# Mutating a minibinder against a MarR family regulator

The target was a MarR family winged helix-turn-helix transcriptional regulator from Nocardioides.

Target sequence: MNAEPDLVGRVIAQWEGLRPETDVSPIGIIGRIHSIADWLTEQRVALYARYGLGAGEFDVLVALLRSGAPYEMSPTAIADWTLVSSGAVTKRVDRCVEQGWVTRRSGPGDGRSRVVTLTPAGKELIDMVWAASLSRVHELVGGLAVEERDQLAALLDKWGRSLDI

Starting binder sequence: SRREENLREFLEIFELFLSQYREKEARIRRRFGSGEDAERALAANETWAAFLESILAPMYAEIMR

Predicted structure:
Amino acid sequence: MNAEPDLVGRVIAQWEGLRPETDVSPIGIIGRIHSIADWLTEQRVALYARYGLGAGEFDVLVALLRSGAPYEMSPTAIADWTLVSSGAVTKRVDRCVEQGWVTRRSGPGDGRSRVVTLTPAGKELIDMVWAASLSRVHELVGGLAVEERDQLAALLDKWGRSLDI
Amino acid sequence: SRREENLREFLEIFELFLSQYREKEARIRRRFGSGEDAERALAANETWAAFLESILAPMYAEIMR
């Protein structure tokens, strides 16, 4: 009747045979969350790559966009928002400069501070990638009926609240 | 024997796990090569694999008990 069980389903079935007194059904939730999250990470990285954009560079562009016009931030502020080391920010910003997505200049005052600014090309790129990302997430949930999507979202919200995240 | 049957099924499950892990790794390396993109995608695959191993190792121990 049903299609063959996936890997997690087979793991559960074998555990149920080995230890019938133990409820292992939560593995069905946790195991599939891991499988889906792993796959979704790969899909997101692949999406950015189609635009020549690494995930690290995406984080920089989004931080600048979120800062509002004129889309300027210091490297320190970018590091704070992206939660990475200053060395990692430097490399990511360097790549964004090479691609023409941001510019970097000495800030006002002593000239020791830097200001990173989103270029029109960078703004256009991040807007386009966001639109593509939204379209992609609609496709990704397309295997569920609309009411199933709503039910899953509600359950995930409830579960997340119970975990205090 | 029951143990032999359980071990056979376990080995099939473990082989499926390894096959999925290896295919995911190979696909990631083909798509992204090396660098930050590859490292991020591979790290997610390692997180998935670590969880599955945390379930499979005790299963093997239970069968051999």

Every structure and outcome described here was computed, and none rests on a binding measurement.

1. N6D, in the binder's first helix, was predicted to be neutral. Asn6 lay against target Leu18 and hydrogen-bonded through its backbone to target Gln14, and Asp6 did the same. Neither contact needs the side-chain amide, which probably explains the tolerance. The starting sequence remained the working design.

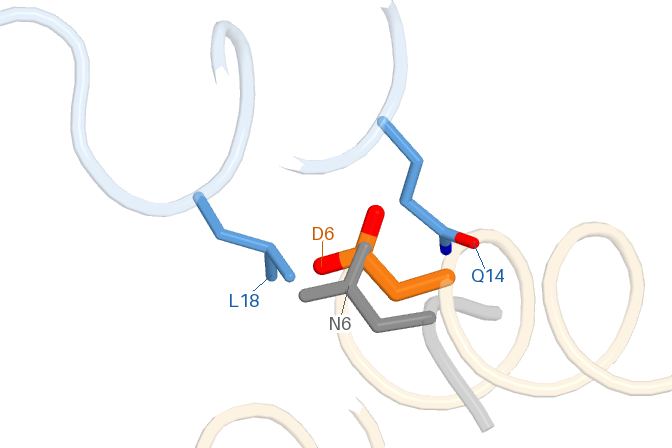
N6D beside target Gln14 and Leu18, with the old side chain in gray, the new one in orange and target residues in blue. The close-ups each come from a single predicted structure, whose polar contacts are dashed; the text counts only contacts that most of the models share.

2. E12A, R31Y and L56F together left the modelled interaction about the same and were not kept. The first helix gave up salt bridges from Glu12 to target Arg10 and from Arg31 to target Glu42, while position 56, in the second helix, only grazed target Val11 with either side chain. Some contacts elsewhere also disappeared, so the contacts do not explain why the cost was not greater.

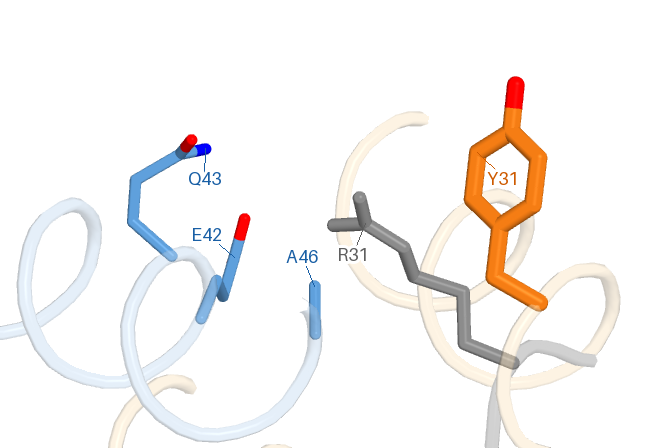
R31Y with target Glu42, Gln43 and Ala46.

3. P58V, in the second helix, gave a poorer predicted binder and was dropped. Pro58 had rested against target Trp15, and the variant could not be placed on the target with confidence. Proline rings often sit well against aromatic faces, and a branched valine may fit less neatly, but there was no reliable pose to confirm this.

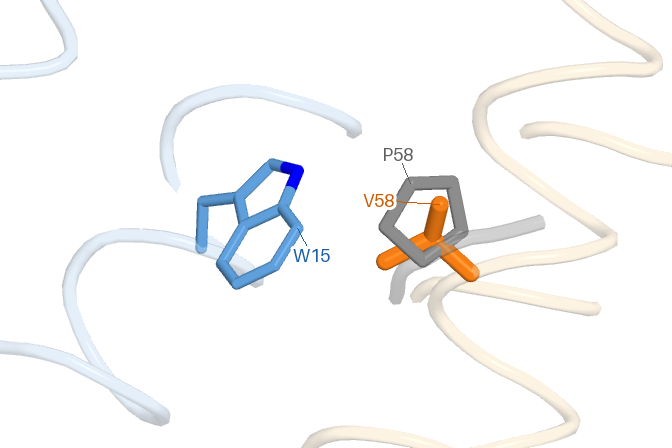
P58V, laid onto the earlier design's pose, beside target Trp15.

4. R40E, in the second helix, was predicted to be beneficial and entered the working design. Arg40 had touched target Ala55 and formed a salt bridge with target Asp59, but it sat close to the target's positive Arg44 and Arg92. Glu40 paired with that same Arg44 and leaned on target Val45. Turning a repulsion into an attraction apparently outweighed the loss of the old bridge.

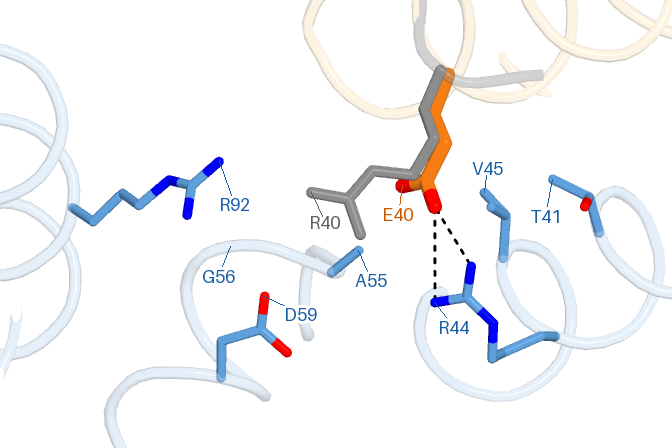
R40E among target Arg44, Val45, Ala55, Asp59 and Arg92.

5. With D37N the modelled interaction got stronger, and the mutation was kept. In the working design, binder Asp37 had simply rested on target Val45. Asn37 retained that contact, reached target Gly54 and hydrogen-bonded to the backbone of target Leu53 and Ala55. An amide can donate hydrogen bonds where a carboxylate cannot, which probably suits this stretch of main chain. Nearby, binder Phe32 gained contact with target Ala49, and binder Glu36 bonded to the backbone of target Gly56.

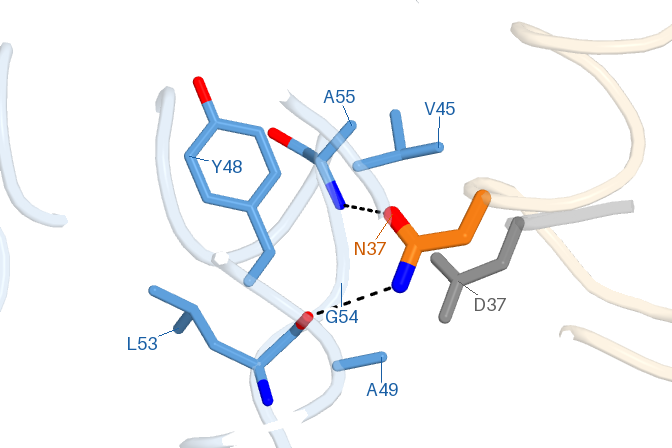
D37N with target Val45, Leu53, Gly54 and Ala55.

6. The predicted effect of E36Y was negative, so the glutamate stayed. Besides its bond to target Gly56, Glu36 had formed salt bridges from the second helix to target Arg92 and Arg95. Tyr36 lay against target Glu57 and Arg95 but made none of those polar links. A neutral ring seems a poor substitute for an acid beside these arginines.

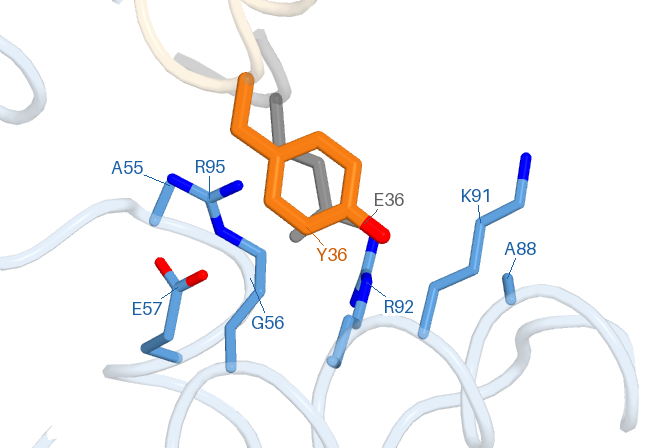
E36Y near target Gly56, Glu57, Arg92 and Arg95.

7. M59D was predicted to be strongly deleterious and was discarded. Met59, late in the second helix, had nestled among target Val11, Gln14 and Trp15. The variant had no trustworthy pose, but the likely problem was the cost of stripping water from a short, charged side chain in a largely nonpolar site.

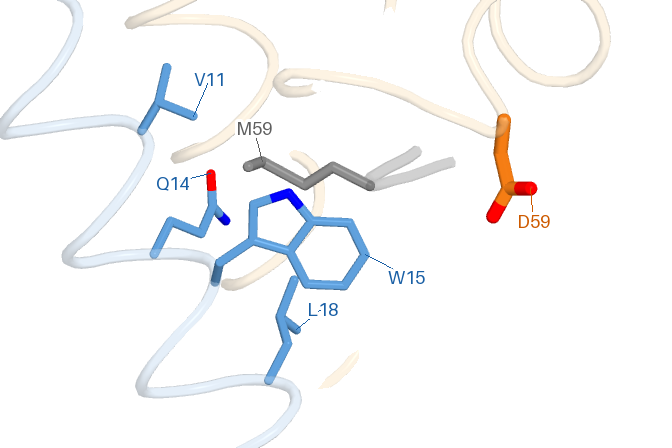
M59D, laid onto the earlier design's pose, with target Val11, Gln14, Trp15 and Leu18.

8. E40D, A44H and I55V, all in the second helix, made a much poorer predicted binder and were not carried forward. Asp40 kept the salt bridge to target Arg44 but lost target Val45, and His44 touched target Thr41 but no longer Asp38. Val55 stayed against target Ile27 and added a backbone hydrogen bond to target Trp15. The shorter acid or the bulkier histidine may have fitted badly, although these modest contact changes do not single out a cause.

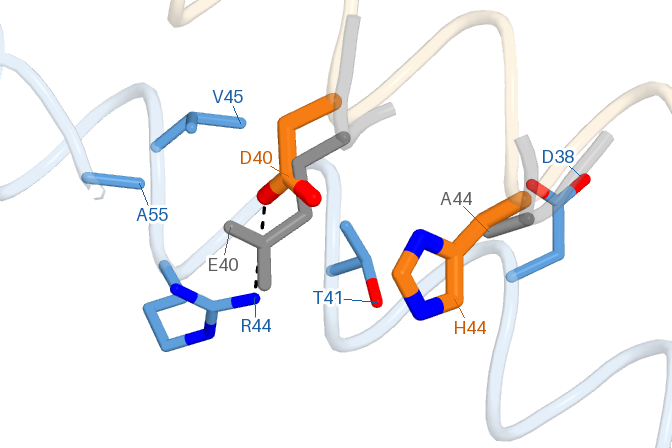
E40D and A44H with target Asp38, Thr41, Arg44 and Val45.

9. A44S had a positive predicted effect and joined the working design. Binder Ala44 had sat against target Asp38 and Thr41. Ser44 kept the threonine contact and hydrogen-bonded to the aspartate, while binder Lys24 gained contact with target Glu42. Serine adds a donor with very little bulk, which plausibly suits a position so close to a carboxylate.

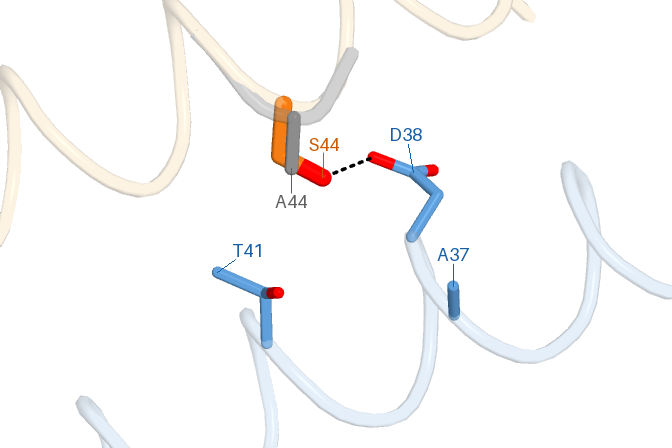
A44S beside target Ala37, Asp38 and Thr41.

10. K24R, in the first helix, made the modelled interaction much weaker, and lysine was retained. Lys24 had lain along target Asp38 and Glu42, forming both a salt bridge with Asp38 and a hydrogen bond to its backbone. Arg24 kept only the bridge. Binder Asn37 also lost target Gly54, and binder Trp48 and Leu52 lost target Leu7. Since the charge was unchanged, the larger guanidinium group may have disturbed how the helices were seated.

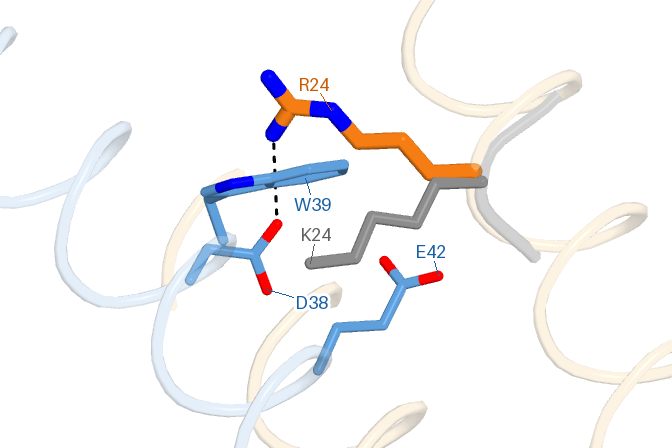
K24R with target Asp38, Trp39 and Glu42.

11. E9S, E36K and E62D were together predicted to be strongly deleterious and were set aside. Binder Ser9 hydrogen-bonded to target Gln14, where the glutamate had only rested. Binder Lys36 lost the links to target Gly56, Arg92 and Arg95, merely brushing the last. Binder Asp62 still paired with target Arg19 but no longer lay against target Trp15 and Leu18. Harm from losing the acid at position 36 would agree with round 6, though its share cannot be separated here.

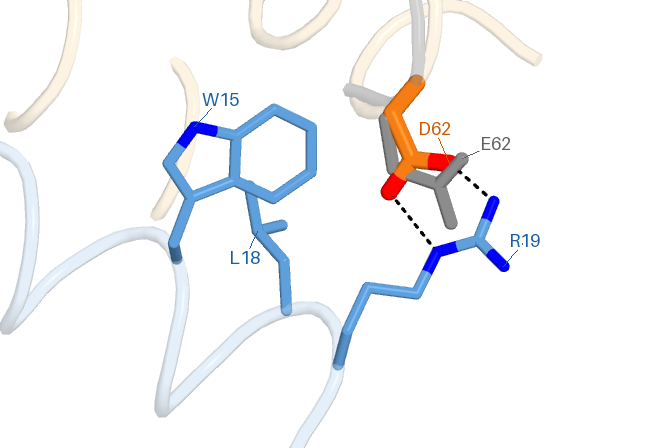
E62D beside target Trp15, Leu18 and Arg19.

12. E40K produced a poorer predicted binder and was not adopted. Binder Lys40 touched target Val45 and Ala55, but it put a positive charge beside target Arg44, where Glu40 had made a salt bridge. With arginine and lysine both faring worse than glutamate, charge looks like the deciding difference.

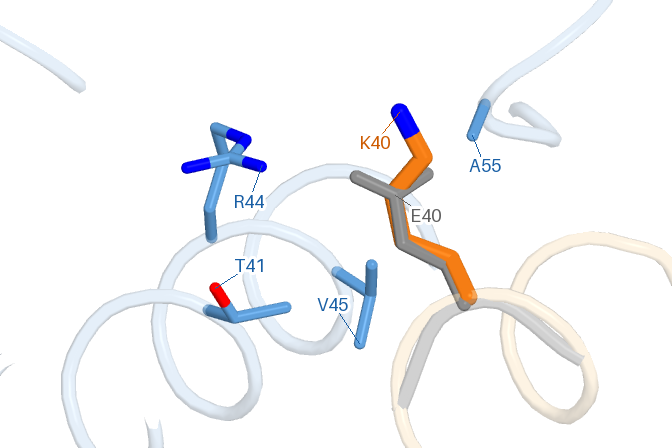
E40K with target Thr41, Arg44, Val45 and Ala55.

13. The predicted effect of K24N was strongly negative, leaving the working design unchanged. Binder Asn24 scarcely reached target Asp38, so the lysine's salt bridge and hydrogen bond were gone. Binder Trp48 again lost target Leu7, and binder Ile55 lost target Val11. Taken with round 10, this suggests that the site needs lysine's particular combination of charge, reach and slender shape.

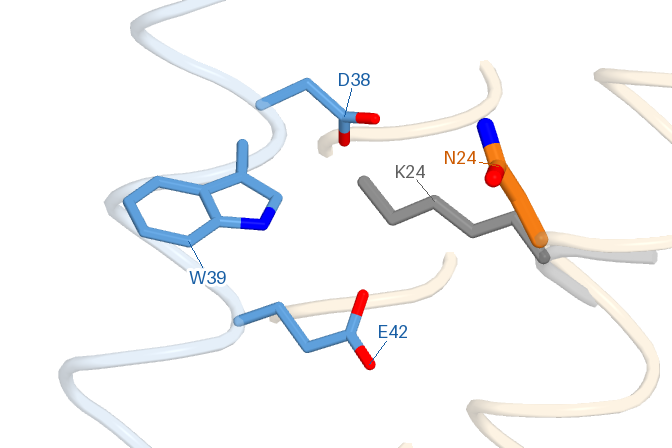
K24N with target Asp38, Trp39 and Glu42.

14. N6D, now made in the updated working design, was again predicted to be neutral and was not kept. Both binder residues made the backbone hydrogen bond to target Gln14 and touched target Leu18. Binder Lys24 slipped off target Glu42 without evident cost.

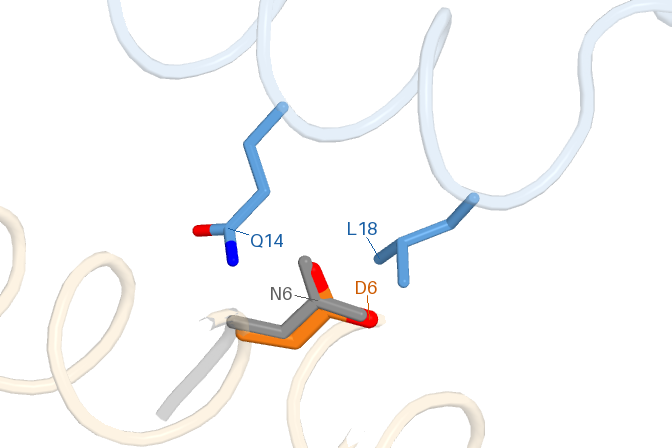
N6D next to target Gln14 and Leu18.

15. N45H, F51Y and I55L, all in the second helix, gave a better predicted binder and were carried forward together. His45 kept the backbone hydrogen bond to target Asp38 and added one from its side chain. Tyr51 covered target Ile30, Gly31 and His34, as phenylalanine had. Leu55 stayed against target Val11 and Ile27 and gained a backbone hydrogen bond to target Trp15. New salt bridges joined binder Glu9 to target Arg10 and binder Lys24 to target Glu42, although binder Trp48 lost target Leu7. The added polar contacts may explain the gain, but no single mutation can take the credit.

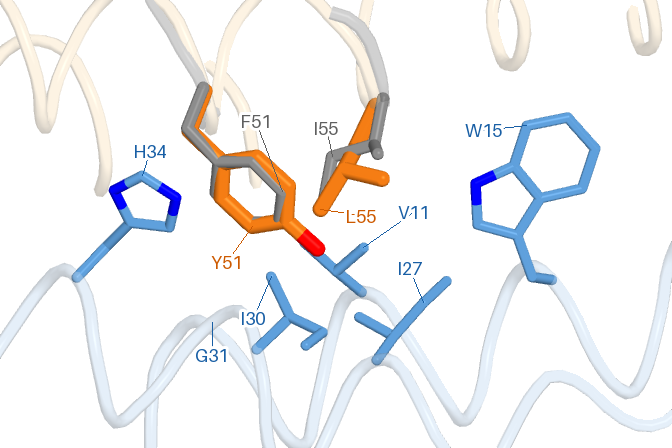
F51Y and I55L among target Val11, Trp15, Ile27, Ile30, Gly31 and His34.

16. With E62R the modelled interaction got weaker, and the mutation was dropped. Glu62, near the binder's C-terminus, had stretched across target Trp15, Leu18 and Arg19 and formed a salt bridge with the arginine. Arg62 found a hydrogen bond to the backbone of target Leu18, but brought like charge up against Arg19. That bond presumably could not repay the lost pairing and packing.

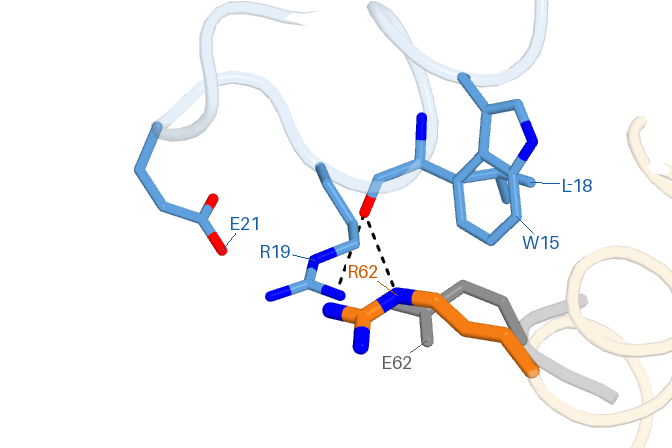
E62R near target Trp15, Leu18, Arg19 and Glu21.

17. F10R, L16K and L52F yielded a far poorer predicted binder and were discarded. Binder Phe10 had made a backbone hydrogen bond to target Gln14, while binder Leu16 and Leu52, one from each helix, had met at target Leu7. The variant's placement was too uncertain to read new contacts from it. Added charge and bulk around that leucine could have spoiled the fit, as could the arginine at position 10.

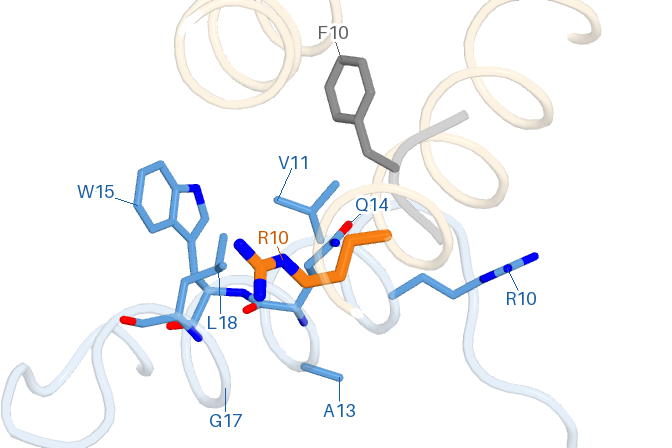
F10R, laid onto the earlier design's pose, with target Arg10, Val11, Gln14, Trp15 and Leu18.

18. E36P, A41L and M59F were predicted to be strongly deleterious as a set and were not kept. Binder Pro36 made no lasting contact, forfeiting the links to target Gly56, Arg92 and Arg95. Binder Leu41 pressed against target Thr41, Glu42 and Val45, a surface alanine had hardly reached, while binder Phe32 lost the latter two. Binder Phe59 kept target Gln14 and Trp15 but exchanged Val11 for Leu18. The missing acid and crowding by the leucine are plausible causes, though this round isolated neither.

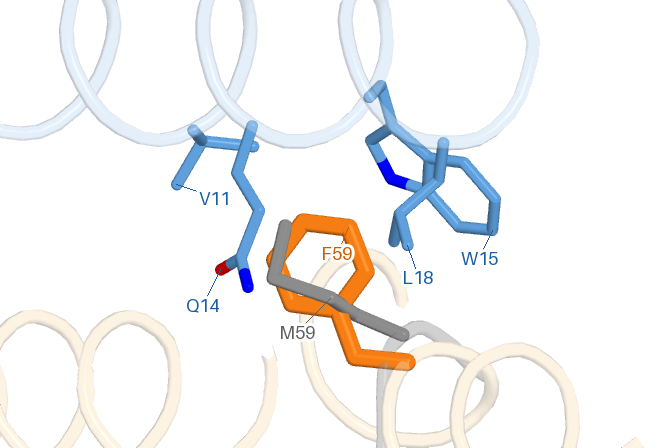
M59F with target Val11, Gln14, Trp15 and Leu18.

The best design overall was the working design from round 15, a far better predicted binder than the start, with a confidently modelled interface. It carried D37N, R40E, A44S, N45H, F51Y and I55L, all in the second helix.

Final binder sequence: SRREENLREFLEIFELFLSQYREKEARIRRRFGSGENAEEALASHETWAAYLESLLAPMYAEIMR

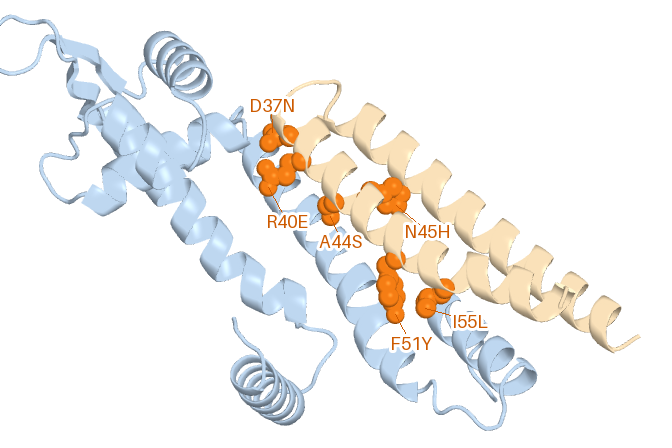
The final complex, with the target in pale blue, the binder in pale orange and the side chains that differ from the start as orange spheres.

The predictions favor a binder that matches this target's charges patch by patch. That means glutamate at binder positions 36, 40 and 62, facing target Arg92 and Arg95, Arg44, and Arg19 respectively. Opposite the target's acidic Asp38 and Glu42, they favor lysine specifically at 24 and a small donor, serine, at 44. Asparagine at 37 suits the target backbone from Leu53 to Ala55. Binder His45, Tyr51 and Leu55 are supported only as a group.

They also favor keeping the nonpolar contacts intact: binder Pro58 and Met59 at target Trp15 and, on less direct evidence, binder Leu16 and Leu52 at target Leu7. Binder position 6 accepts either asparagine or aspartate. The changes to avoid, by these predictions, are positive charge at 40 or 62, loss of the acid at 36, valine at 58, aspartate at 59, and replacing Lys24, even with arginine.